# Mutating a nanobody against an Hcp family protein

The surface this nanobody covers is made mostly of β-strands, with a few loops alongside, and mixes hydrophobic side chains with charged ones. It belongs to the target, an Hcp family type VI secretion system effector from Pseudomonadota.

Target sequence: MPVPAYMTIEGATQGDISAGACSADSIGTLSKSSHEDEIMVQAFSGDIIVPKDPQSGQPSGQRVHDGFTITKIFDKSSPMLYQALSTGEQLNSVVLKWFRTAPSGEQEHYFTIEAKEATITGIRTQMPNCLDPNNNSFTHMEEVSFSYKEINWTHEVAGTSGTDSWNS

Starting nanobody (VHH): QVQLQESGGGLVQAGGSLRLSCAASGTSVEDNVMGWYRQAPGKEREFVATILPVGMRAYADSVKGRFTISRDNAKNTVYLQMNSLKPEDTAVYYCAVLAMLFSPPEYWGQGTQVTVSS

Residues are numbered sequentially along each chain, without an antibody numbering scheme. All complexes described here are computer models, so every binding outcome is a prediction rather than a measurement. Each candidate carries one mutation and is compared with the baseline, the best design up to that point.

## 1. A58->S

Binder A58, in CDR2, rests its methyl group against target I48. With serine here, the nanobody is predicted to bind far worse, and the model cannot place it reliably. A hydroxyl pressed against isoleucine would probably give up water without finding a hydrogen-bond partner. The starting design remains the baseline.

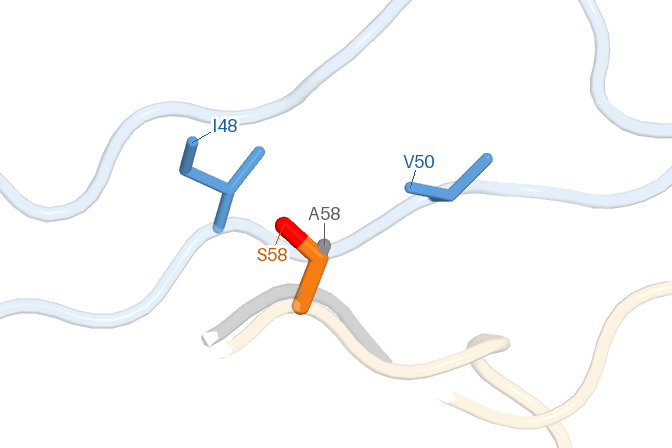
A58->S is overlaid on the earlier pose near target I48 and V50, with the old side chain gray, the new one orange and target residues blue. Here and below, any dashes link polar atoms that lie close in one sampled model; the discussion ignores those that don't recur across predictions.

## 2. F102->E

In CDR3, binder F102 lies among target I48, V50, R63 and W153. Glutamate brings a large predicted loss, leaving the binding orientation uncertain. Although it could in principle pair with R63, the other neighbors are hydrophobic, and replacing the ring with a charge probably costs too much. F102 stays.

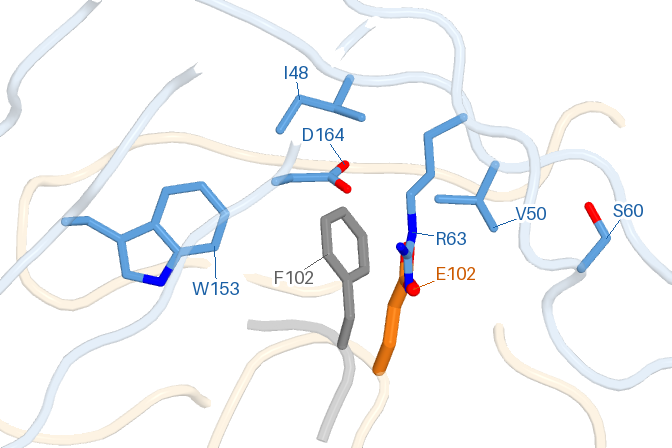
F102->E is overlaid on the earlier pose with target I48, V50, R63, W153 and D164.

## 3. L52->P

Binder L52, in CDR2, leans on the aromatic rings of target F111 and W153. The predicted effect of proline is strongly negative, and no dependable complex emerges. Proline has less reach than leucine and restricts the backbone, so it may both weaken this contact and distort the loop. Leucine is kept.

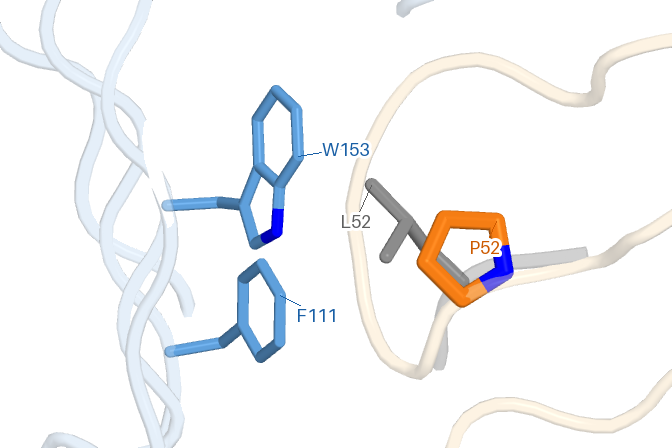
L52->P is overlaid on the earlier pose beside target F111 and W153.

## 4. R57->Q

The backbone of binder R57 hydrogen-bonds to that of target G46 and I48, pairing CDR2 with a target strand, while its side chain forms a salt bridge with target D47. The glutamine candidate is predicted to bind much worse, and its placement is unclear. Glutamine can make the same backbone bonds, which points to the loss of arginine's charge or reach as the likely cause. The baseline is unchanged.

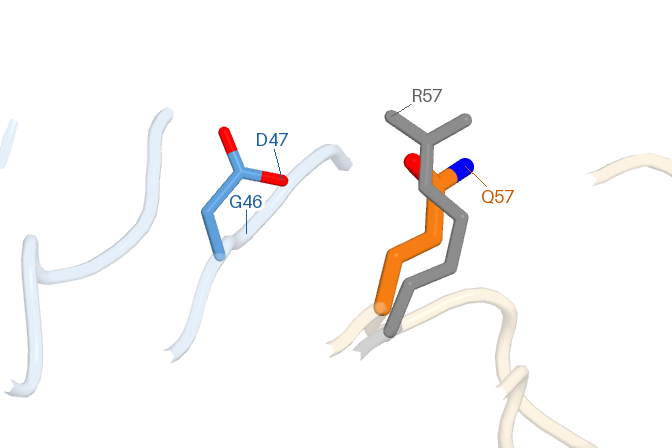
R57->Q is shown with target G46 and D47.

## 5. F102->Y

This mutation adds a hydroxyl to the binder ring that contacts target I48, V50, R63 and W153. The result is a large predicted loss, with no trustworthy arrangement of the two chains. As with glutamate, the site may resist a polar group, or it may fit phenylalanine too closely to take an extra atom. The mutation is dropped.

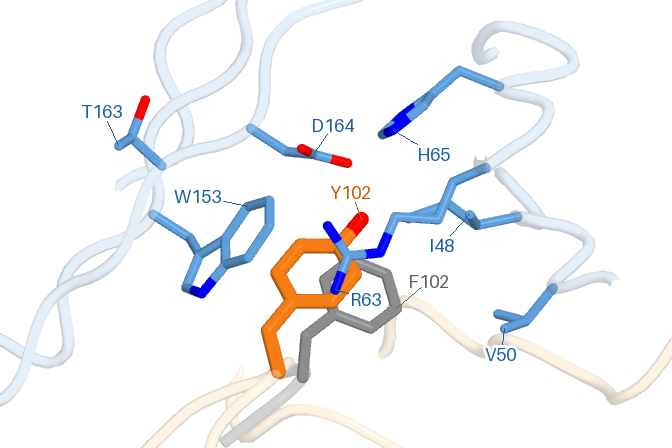
F102->Y is overlaid on the earlier pose among target I48, V50, R63, H65 and W153.

## 6. G55->D

Binder G55, in CDR2, only grazes target G46. Aspartate is predicted to bind better. Its backbone now hydrogen-bonds to the backbone of G46, and binder D61 gains a contact with target P51. The carboxylate has no evident partner, so the benefit probably comes from a loop shape that extends the strand pairing. G55->D enters the baseline.

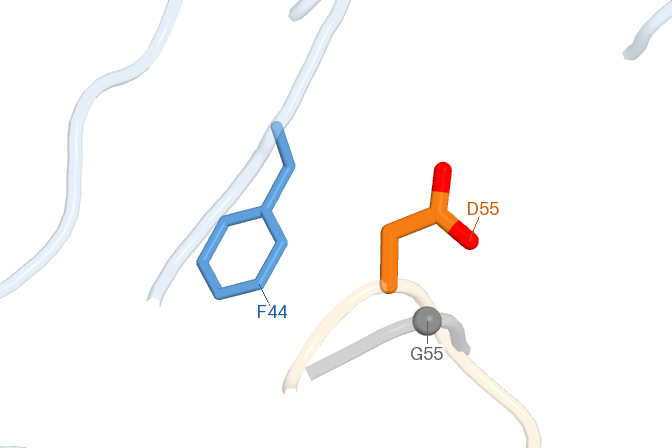
G55->D is shown near target F44.

## 7. L101->W

Binder L101, in CDR3, sits against target W153. The predicted effect of tryptophan is negative. The larger ring reaches target I48 as well as W153, and binder E30 gains contacts with target R100 and H155. However, binder M56, D61 and M100 lose touch with target W153, P51 and T160, respectively. The rigid bulk appears to unsettle its neighbors, and the mutation is not retained.

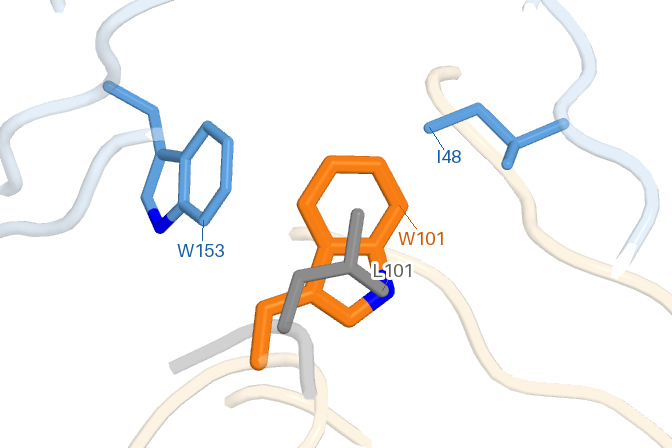
L101->W is shown with target I48 and W153.

## 8. A99->S

Binder A99, also in CDR3, makes only marginal contact with target T160. Serine leaves predicted binding essentially unchanged. It brushes T160 just as lightly, suggesting that the hydroxyl finds little to gain or disturb. The baseline keeps alanine.

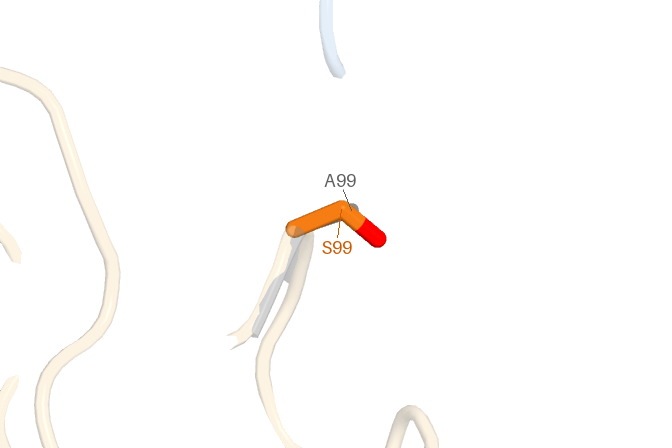
A99->S is shown with no target residue close enough to draw.

## 9. P53->I

Binder P53, in CDR2, nestles against target F111 and H155. With isoleucine, the design is predicted to bind far worse and cannot be positioned with confidence. Isoleucine is hydrophobic too, so the likely deficit is proline's compact shape or its hold on the backbone. P53 remains.

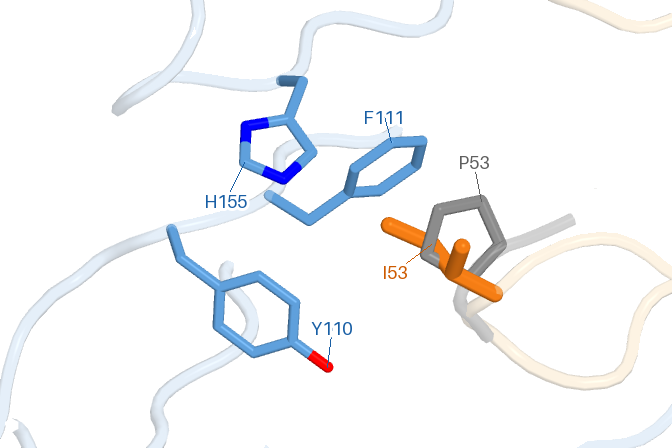
P53->I is shown with target Y110, F111 and H155.

## 10. F102->M

In the current baseline, binder F102 contacts target I48 and R63. Methionine produces a large predicted loss. It touches R63 and V50 but leaves I48. Binder M56 loses target I151 and W153, and the salt bridge from binder K64 to target D66 disappears, although binder E30 gains contact with target R100.

Taken with glutamate and tyrosine, this suggests that the site needs the particular shape of a flat, nonpolar ring, and that hydrophobicity alone is insufficient. Phenylalanine stays.

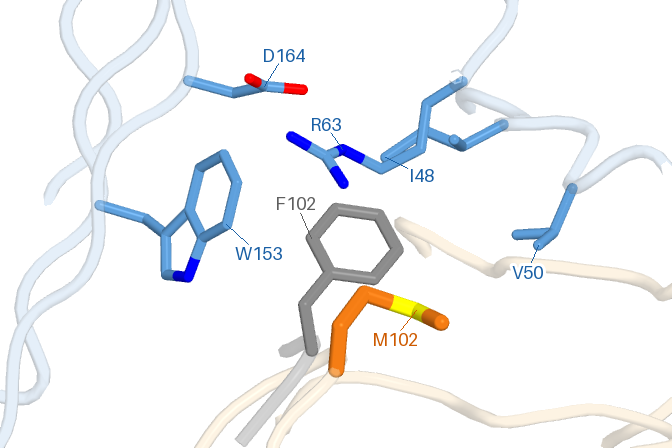
F102->M is shown among target I48, V50, R63 and W153.

## 11. Y59->L

Binder Y59 continues the CDR2 strand pairing through backbone hydrogen bonds to target I48 and V50. Leucine gives a predicted gain. Those bonds persist, and the new side chain meets target I49. A smaller aliphatic group may sit more comfortably beside this strand than tyrosine does. Y59->L is carried forward.

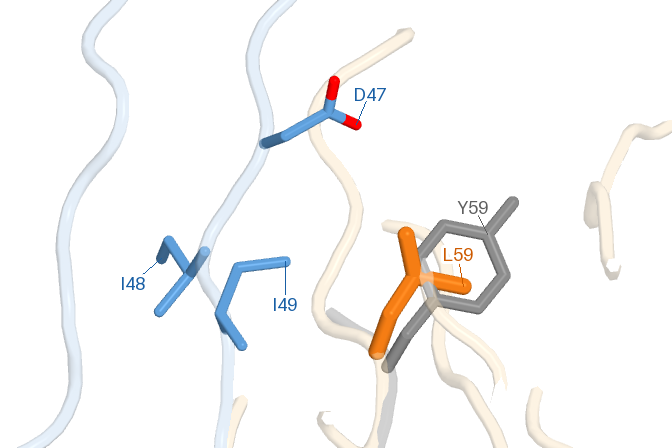
Y59->L is shown beside target D47, I48 and I49.

## 12. L101->M

Here binder L101, which contacts target W153, becomes an unbranched methionine. The predicted effect is positive. M101 still lies against W153, while binder D61 trades target P51 for I49 and binder K64 loses its salt bridge with target D66. These shifts do not clearly explain the gain, but a flexible chain may adapt to W153 without the crowding that tryptophan seemed to cause. The baseline takes on L101->M.

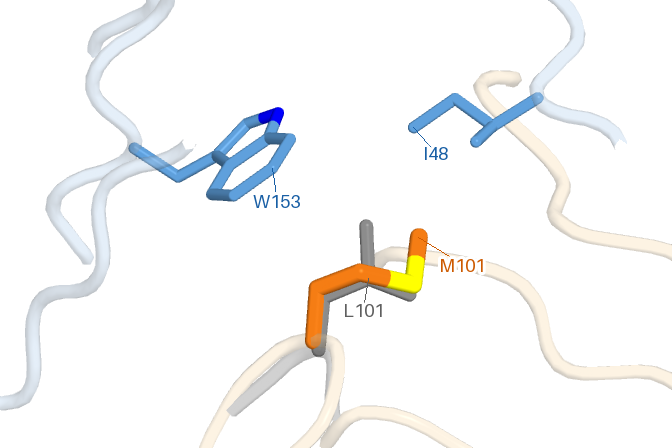
L101->M is shown with target I48 and W153.

## 13. V33->A

Binder V33, in CDR1, has no persistent contact with the target. The alanine candidate is predicted to bind better. A33 makes no lasting contact either, but binder M100 gains target F111, while binder M56 loses a contact with target F68. The effect is presumably indirect, with the smaller side chain letting neighboring loops settle differently. V33->A joins the baseline.

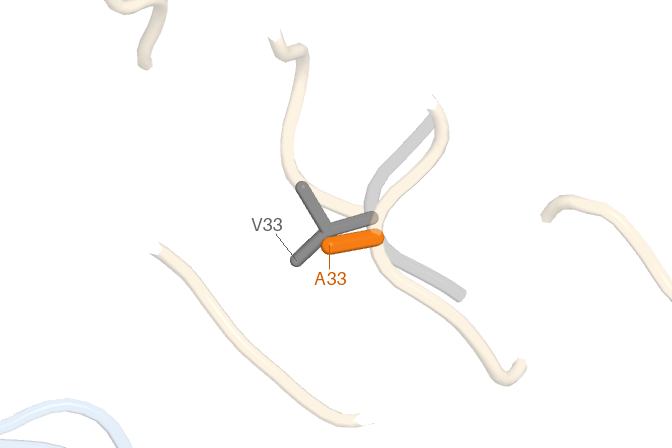
V33->A is shown with no target residue within drawing range.

## 14. P53->G

This mutation removes the binder proline ring that rests on target F111 and H155. A large predicted loss follows, and the model finds no reliable binding mode. Since both a bulkier residue and a smaller one fare badly, proline probably supplies a combination of close fit and loop rigidity. It is retained.

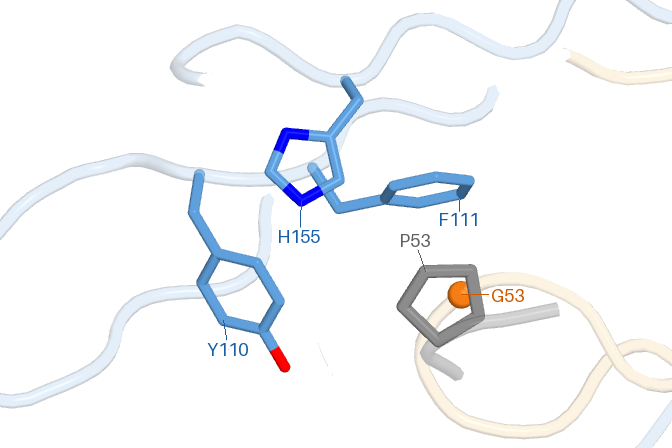
P53->G is overlaid on the earlier pose near target Y110, F111 and H155.

## 15. L59->V

In the current baseline, binder L59 engages target I48 and V50 through its backbone, with no steady side-chain contact to I49. Valine is predicted to bind about equally well and preserves the hydrogen bonds. Either aliphatic residue seems to suit the strand, so leucine's earlier gain may owe more to replacing tyrosine than to touching I49. L59 stays.

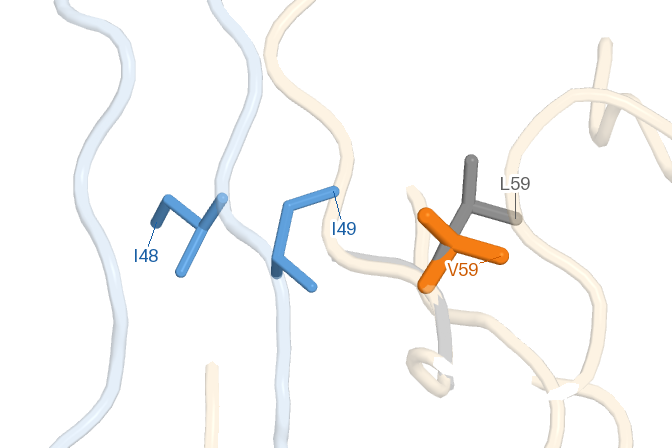
L59->V is shown with target I48 and I49.

## 16. M100->R

Binder M100, in CDR3, stretches across target F111, W153, T154, T160 and S161. The predicted effect of arginine is strongly negative. The new side chain holds no steady target contact. Binder A99 also loses a backbone hydrogen bond to target T160 and binder F102 loses target V50, though binder M56 picks up target I113. This uncharged, partly aromatic patch probably cannot compensate for burying a guanidinium group. Methionine is kept.

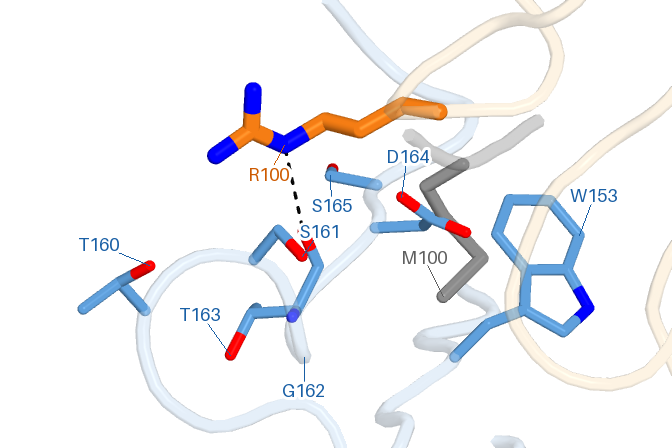
M100->R is shown with target W153, T160, S161, G162 and D164.

## The resulting design

The best design is candidate 13, which carries V33->A/G55->D/Y59->L/L101->M. It is predicted to bind far better than the starting nanobody, and its interface is modeled with confidence.

Final sequence: QVQLQESGGGLVQAGGSLRLSCAASGTSVEDNAMGWYRQAPGKEREFVATILPVDMRALADSVKGRFTISRDNAKNTVYLQMNSLKPEDTAVYYCAVLAMMFSPPEYWGQGTQVTVSS

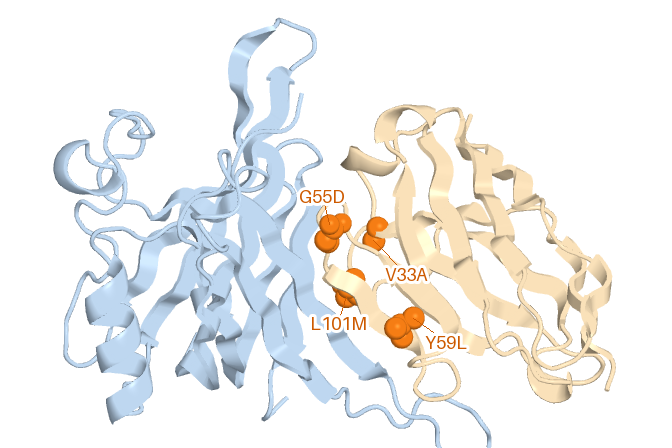
The whole final complex shows the target in pale blue, the binder in pale orange and the mutated side chains as orange spheres.

## What this target wants from a binder

The predictions favor a CDR2 that pairs, backbone to backbone, with target G46, I48 and V50, using binder D55, R57 and L59, followed by framework D61. Along this stretch they prefer aspartate to glycine at 55, alanine to serine at 58, and leucine or valine at 59. Arginine is preferred to glutamine at 57, although its salt bridge with target D47 is absent from the final model.

The hydrophobic surface around target I48, F111 and W153 appears to need closely fitted nonpolar side chains: leucine at binder 52, proline at 53, methionine at 100 and 101, and phenylalanine at 102. Away from direct contact, alanine is favored over valine at binder 33. Binder V54 and M56 add further hydrophobic contacts, binder E30 and D31 form salt bridges with target R100, and binder E46 pairs with target K52, but none of these five is tested by mutation.

The predictions argue against adding charge or hydroxyl groups where the binder meets the hydrophobic surface, moving proline into or out of CDR2 at 52 and 53, placing a bulky ring at 101, or exchanging the ring at 102 for a flexible chain.